# Tuning a minibinder against shrew interleukin-1 family member 10

The target is interleukin-1 family member 10 from Sorex.

Target sequence: MCSLPMARYYIIKDKDQKALYIRGDQLLAGNPETDNFCAEKICVLPNRELERTKFPIFLGTHGGSRCLACVKTEEGPSLQLEDVNIEDLYKGGEQTTRFTFFQKSLGSAFRLESAAWPGWFLCSPAKSQELVGLTQETEPSTLTEFYFEQSR

Starting binder: GKKEEAIKEIREQIEFIDENVKNVQMYDILDFYLDALEDDEELDLKEIEELEKQFKKQLEILKDNLSKYYYKEVKRRSKEIFKLLKKIAKSQ

This is the structural model for those sequences.
């Protein structure tokens, strides 16, 4: 388990209490009490190159060896896991925008807006054990609100 | 000096906040300024004022989930931290 001085780890849950987890190269959401998985302890570090008032952050896997990225595809912005050390993003430099999310508070929950793709938000699937993605829609039925539970 | 005092107060606040204060932005704000102070970054007064408002907003959301003592102590410590940060920003 890699520990960074400024990094904090969170179990992230959607409004339906589904927790984010990783299987292979995929970020998924599921019910930790009924599905066979361990919730991922998501590594969080700030993007120090952007305005602090927008709460710009990077989101990495436990240990920080892979990070969530918002990348262009023929079908639009897509969420991917990239093999990038979150410490290298934290130090700054080129190509950090696709890894940056703005934490937008909504009561005790947060929406995570892609910096690379304004108007696109992290989105939990309606059904358990399906992919977490990106969406432009914030309709009430769309799971774009997340809760961060600090974990060590 | 004022910087060393601010660093001390921020670290103490981080340690005082337990897992029951599950608010990522309150931690982010404290971490932002700890990092900035340790790296000798210039502080922006308008930014500090806006982040103080956000810290207070997040604390109020948690108020009913915290003991009265715990809420008051987090609030008191945050006031001291932001007072120090504003003084540092004004002296730059």
């Amino acid at each position: 388990m890699c520990s960074l001085p400024m990094a904090r780890y969170y179990i992230i849950k959607d409004k339906d209490q589904k927790a984010l987890y990783i299987r292979g190269d995929q970020l998924l959401a599921g019910n930790p009490e009924t599905d066979n998985f361990c919730a991922e302890k998501i590594c969080v570090l700030p993007n120090r190159e952007l305005e602090r008032t927008k709460f710009p952050i990077f989101l990495g896997t436990h240990g920080g060896s892979r990070c969530l990225a918002c990348v262009k595809t023929e079908e639009g912005p897509s969420l991917q896991l990239e093999d990038v050390n979150i410490e290298d993003l934290y130090k700054g430099g080129e190509q950090t925008t696709r890894f940056t999310f703005f934490q937008k508070s909504l009561g005790s929950a947060f929406r995570l807006e892609s910096a690379a793709w304004p108007g696109w938000f992290l989105c939990s699937p309606a059904k358990s054990q399906e992919l977490v993605g990106l969406t432009q829609e914030t309709e009430p039925s769309t799971l774009t609100e997340f809760y961060f539970e600090q974990s060590r | 000096g004022k910087k060393e005092e601010a660093i001390k107060e921020i670290r103490e606040q981080i340690e005082f906040i337990d897992e029951n204060v599950k608010n990522v932005q309150m931690y982010d704000i404290l971490d932002f300024y700890l990092d900035a102070l340790e790296d000798d970054e210039e502080l922006d007064l308008k930014e500090i004022e806006e982040l103080e408002k956000q810290f207070k907003k997040q604390l109020e959301i948690l108020k009913d989930n915290l003991s009265k003592y715990y809420y008051k102590e987090v609030k008191r410590r945050s006031k001291e931290i932001f007072k120090l940060l504003k003084k540092i920003a004004k002296s730059q």

All structures and binding effects here are computed estimates that only experiments could confirm.

## 1. V24I

Problem: The binder's Val24, in helix 2, packs against the target's Tyr10, Gln103, Phe110 and Phe148. Is the predicted effect of V24I on affinity positive, negative, or null?

Solution: Positive, and this mutant becomes the current lead. Ile24 keeps all four partners, and its extra carbon probably fills this largely aromatic patch more completely.

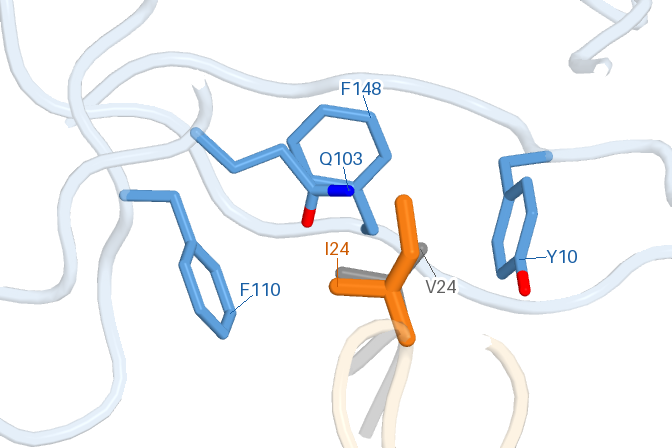
V24I beside the target's Tyr10, Gln103, Phe110 and Phe148, with the old side chain gray, the new one orange and target residues blue. The close-ups each come from a single predicted structure, whose polar contacts are dashed; the text counts only contacts that most of the models share.

## 2. F32Y

Problem: Phe32, in binder helix 2, rests on the target's Pro46, Arg52 and Phe55. Could F32Y give a tighter predicted hold?

Solution: No, the hold stays similar, and the lead stands. Tyr32 touches only Arg52, suggesting that a ring against this arginine is enough.

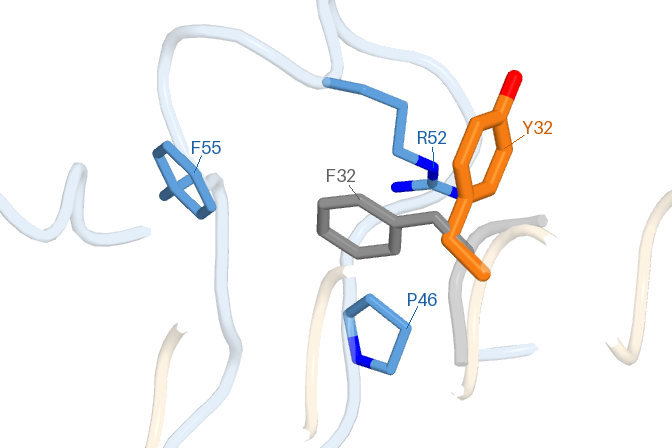
F32Y near the target's Pro46, Arg52 and Phe55.

## 3. F32D

Problem: F32D replaces that same ring with a short acid. Would this mutant be expected to bind less well than the current lead?

Solution: Yes, less well. Asp32 forms a salt bridge with the target's Arg52 and a hydrogen bond with Tyr90, but the binder's Ile24 loses three partners. The new polar links apparently cannot repay the lost packing.

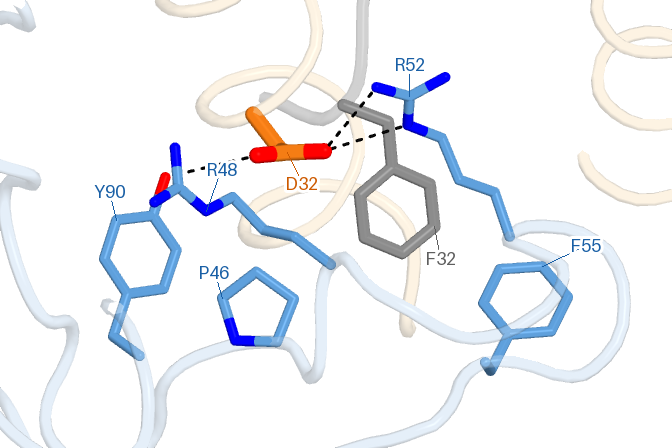
F32D among the target's Pro46, Arg48, Arg52, Phe55 and Tyr90.

## 4. I24M

Problem: The binder's Ile24 sits against the target's Tyr10, Gln103, Phe110 and Phe148. Is the modelled effect of I24M positive, negative, or null?

Solution: Negative. Met24 keeps those contacts and even reaches the target's Val44. A flexible chain may pay more to settle here than compact, branched isoleucine does.

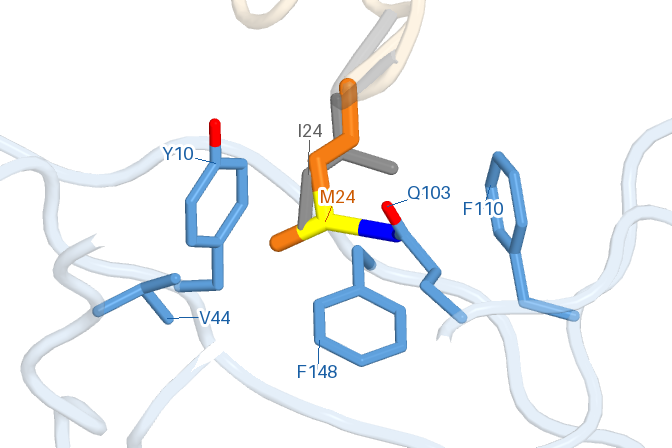
I24M with the target's Tyr10, Val44, Gln103, Phe110 and Phe148.

## 5. E47P

Problem: Glu47, in binder helix 3, packs against the target's Arg52 and pairs with its charge. Could E47P tighten the predicted hold?

Solution: No, it loosens. Pro47 only grazes the target's Thr53. Losing the salt bridge is a likely cause, and proline, lacking a backbone NH, may also disturb the helix.

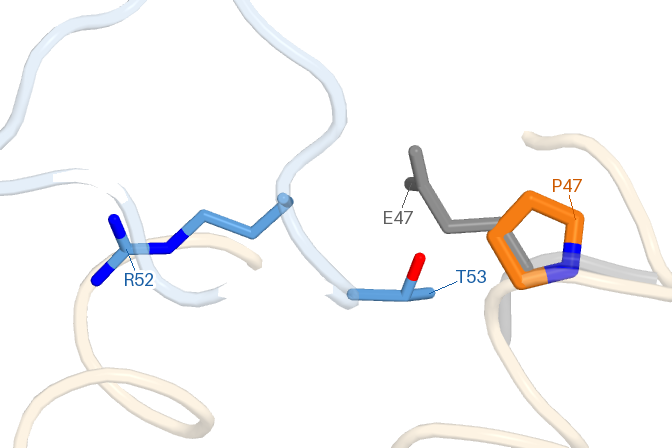
E47P beside the target's Arg52 and Thr53.

## 6. Q25V

Problem: Gln25, in binder helix 2, lies on the target's Phe55 and Phe110 and hydrogen-bonds to the backbone of Gln103. Would Q25V be predicted to bind less well than the current lead?

Solution: Yes, far less well. Val25 still touches both rings but cannot make the hydrogen bond, and three others disappear elsewhere. The glutamine amide probably anchors the helix.

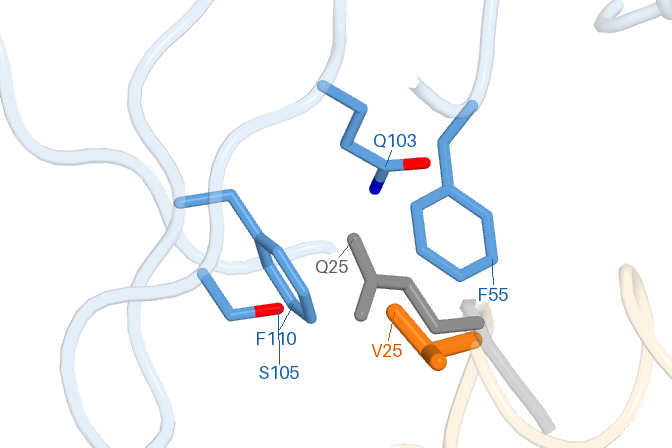
Q25V with the target's Phe55, Gln103, Ser105 and Phe110.

## 7. D18E and A36M

Problem: Asp18, in binder helix 1, bonds with the target's Arg8 and Gln150, while Ala36, in helix 2, just brushes Arg52. Is the computed effect of D18E with A36M positive, negative, or null?

Solution: Strongly negative. Glu18 keeps both bonds and Met36 adds no real contact, yet the binder's Ile24 loses most of its packing. The longer side chains may displace helix 2, though neither can be blamed individually.

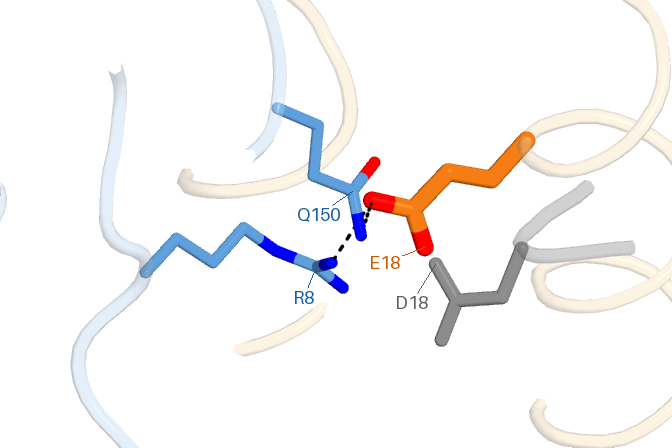
D18E beside the target's Arg8 and Gln150.

## 8. D35E and E80K

Problem: Asp35, in binder helix 2, hydrogen-bonds to the target's Tyr90, while Glu80, in helix 4, has no lasting target contact. Could D35E with E80K give a tighter predicted hold?

Solution: Yes, and this mutant becomes the current lead. Glu35 keeps Tyr90, touches Met6 and forms a salt bridge with Arg48, which the binder's Asp39 releases. Longer reach may help, but Lys80, though still away from the target, could also contribute.

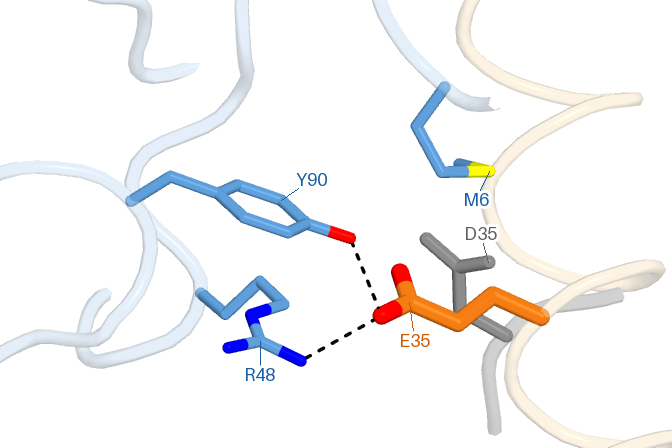
D35E with the target's Met6, Arg48 and Tyr90.

## 9. D28M

Problem: Asp28, in binder helix 2, touches the target's Phe55 and hydrogen-bonds to Gln103. Would D28M be expected to bind less well than the current lead?

Solution: No, it would bind better, and it becomes the lead. Met28 reaches the target's Ile57, while the binder's Gln25 gains a hydrogen bond to Gln103. These nonpolar surroundings probably suit methionine better than a charge that must shed water.

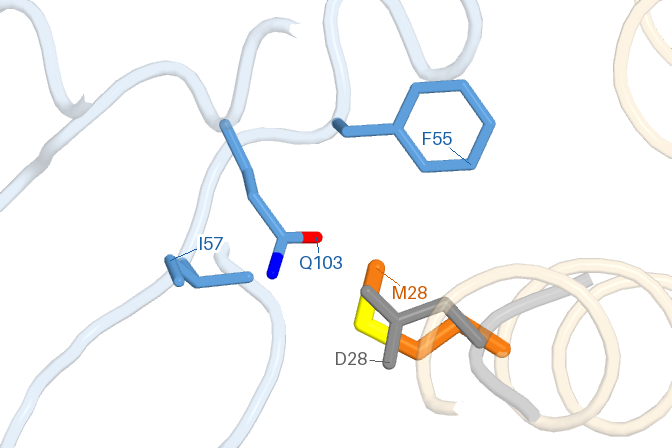
D28M among the target's Phe55, Ile57 and Gln103.

## 10. Q58R

Problem: Gln58, in binder helix 3, leans on the target's Phe110. Is the predicted effect of Q58R positive, negative, or null?

Solution: Strongly negative. Arg58 hydrogen-bonds to the backbone of the target's Gly107 and Ser108, but the binder shifts and its Ile24 loses Tyr10, Val44 and Gln103. The larger side chain seems to fit only at the expense of the central packing.

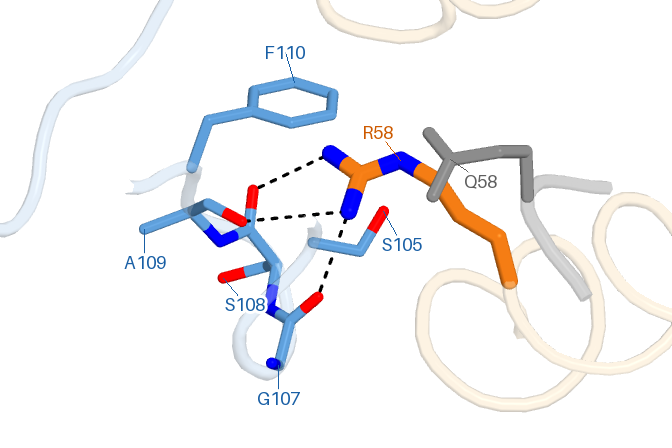
Q58R near the target's Ser105, Gly107, Ser108, Ala109 and Phe110.

## 11. L51F and L62K

Problem: In binder helix 3, Leu51 packs against the target's Arg52, Thr53 and Phe55, while Leu62 makes no consistent target contact. Could L51F with L62K tighten the modelled hold?

Solution: No, it loosens. Phe51 keeps the same partners and Lys62 gains none, while the binder's Gln58 leaves the target's Phe110. The ring may fit awkwardly, or lysine may unsettle the binder's fold; this mutant cannot separate the two.

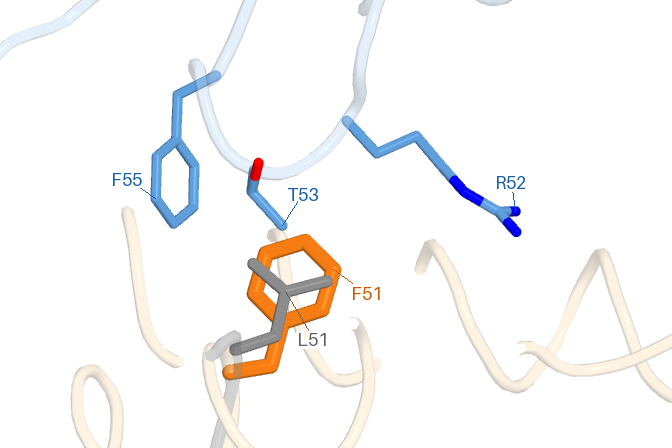
L51F against the target's Arg52, Thr53 and Phe55.

## 12. F32Y in the current lead

Problem: The binder's Phe32 now touches only the target's Arg52. Would F32Y be predicted to bind less well in this setting?

Solution: No, about as well, so phenylalanine stays. Tyr32 also rests on Arg52, and its hydroxyl finds no target partner, which may explain the indifference.

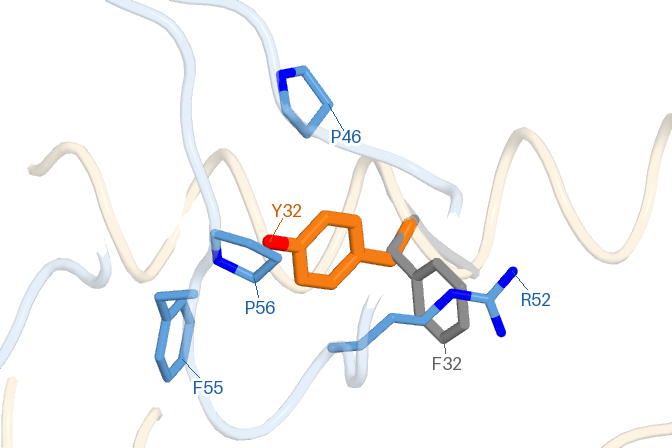
F32Y near the target's Pro46, Arg52, Phe55 and Pro56.

## 13. I61V

Problem: Ile61, in binder helix 3, meets the target's loop at Gly107 and Ser108. Is the computed effect of I61V positive, negative, or null?

Solution: Essentially null, and the lead stands. Val61 touches both residues, so the missing carbon probably contributed little.

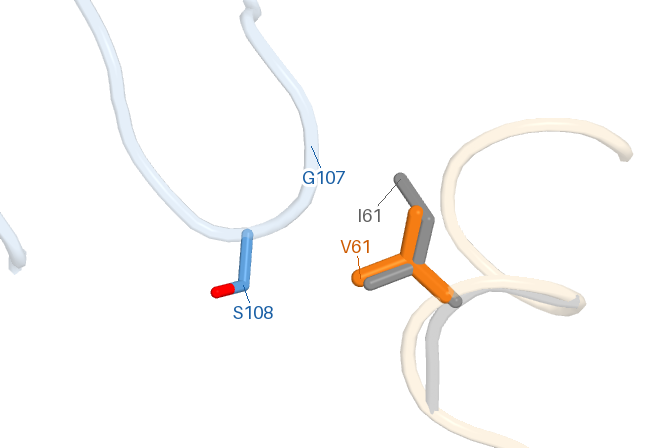
I61V beside the target's Gly107 and Ser108.

## 14. Q58Y

Problem: The binder's Gln58 still rests on the target's Phe110. Could Q58Y give a tighter predicted hold?

Solution: No, a far looser one. Tyr58 lies on Ser105 instead, and the binder's Asp18 loses its bonds to the target's Arg8 and Gln150. As with arginine, added bulk here seems to disturb distant contacts.

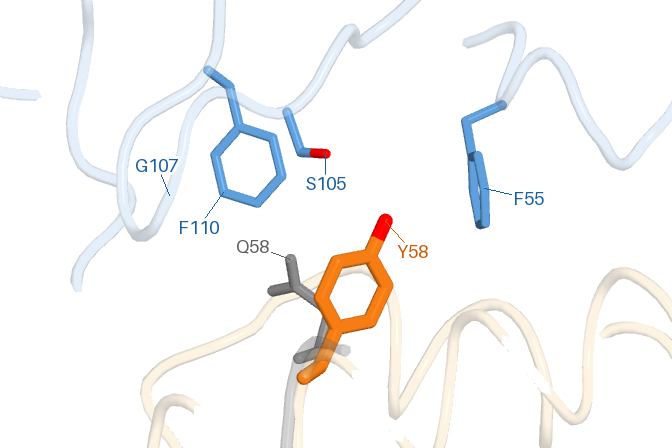
Q58Y near the target's Phe55, Ser105, Gly107 and Phe110.

## 15. Y27L

Problem: Tyr27, in binder helix 2, packs against the target's Arg8 and hydrogen-bonds to it. Would Y27L be expected to bind less well than the current lead?

Solution: No, about as well, and tyrosine stays. Leu27 keeps the packing, and a salt bridge from the binder's Asp31 to Arg8 may offset the lost hydrogen bond.

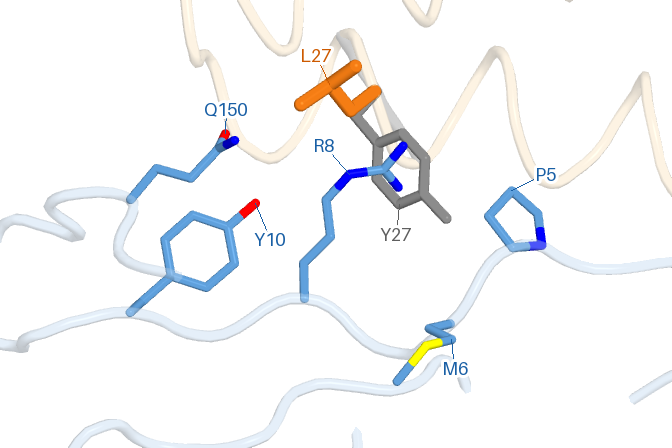
Y27L with the target's Pro5, Met6, Arg8, Tyr10 and Gln150.

## 16. E35K

Problem: The binder's Glu35 bonds with the target's Arg48 and Tyr90. Is the predicted effect of the charge reversal E35K positive, negative, or null?

Solution: Roughly null, so glutamate remains. Lys35 gives up both bonds and settles against the target's Met6. Those bonds may be worth little in water, which cautions against crediting them for mutant 8.

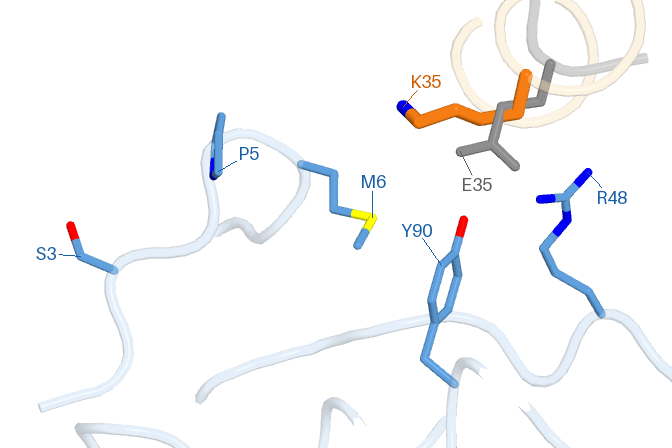
E35K with the target's Ser3, Pro5, Met6, Arg48 and Tyr90.

## 17. L51I

Problem: The binder's Leu51 spans the target's Arg52, Thr53 and Phe55. Could its isomer, in L51I, tighten the modelled hold?

Solution: No, the hold is much looser. Ile51 loses Phe55, and the binder's Asp18 loses its salt bridge to the target's Arg8. Since the phenylalanine mutant kept Phe55 and also declined, leucine's particular shape probably matters beyond its greasiness.

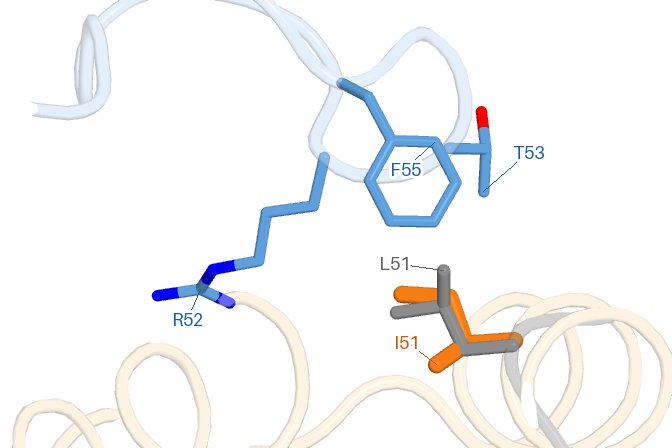
L51I against the target's Arg52, Thr53 and Phe55.

## 18. I61H

Problem: The binder's Ile61 touches the target's Gly107 and Ser108. Would I61H be predicted to bind less well than the current lead?

Solution: No, about as well, so isoleucine stays. His61 keeps both contacts and hydrogen-bonds to the Gly107 backbone, while the binder's Lys57 loses its bond to the target's Ser105. This loop appears to tolerate varied side chains.

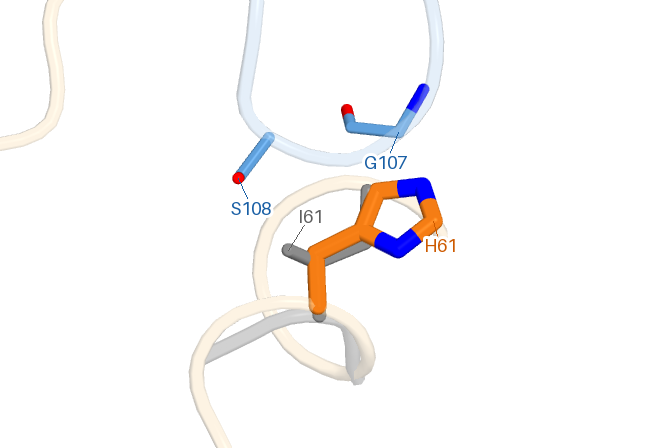
I61H beside the target's Gly107 and Ser108.

## What this target wants

The best design is mutant 9, which carries V24I, D28M, D35E and E80K and is predicted to bind far better than the starting binder.

Final binder: GKKEEAIKEIREQIEFIDENVKNIQMYMILDFYLEALEDDEELDLKEIEELEKQFKKQLEILKDNLSKYYYKEVKRRSKKIFKLLKKIAKSQ

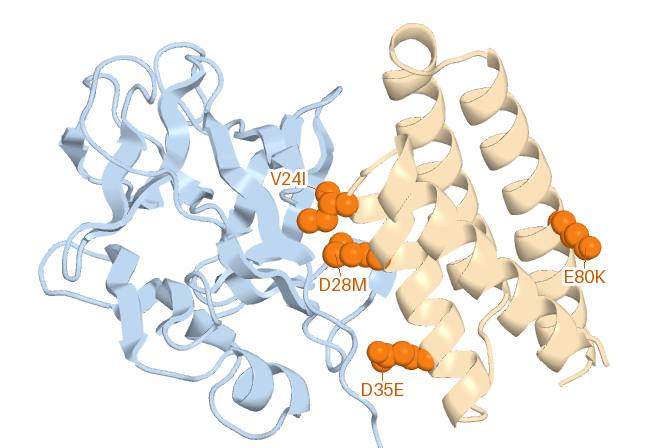
The final complex, with the target pale blue, the binder pale orange and side chains that differ from the start as orange spheres.

The predictions favor a snug core on binder helix 2: isoleucine at 24 against the target's aromatic patch, glutamine at 25 bonding to its Gln103, and methionine at 28 reaching its Ile57. Around the target's Arg52, they favor an aromatic ring at binder position 32, glutamate over proline at 47, and leucine at 51, which also reaches the target's Phe55. Binder positions 27, 35 and 61 are more forgiving.

The predictions argue against methionine at 24, valine at 25, aspartate at 32, isoleucine at 51 and bulky replacements for the binder's Gln58, as well as the pairs D18E with A36M and L51F with L62K. Above all, avoid buying a new polar contact at the cost of the packing around the binder's Ile24.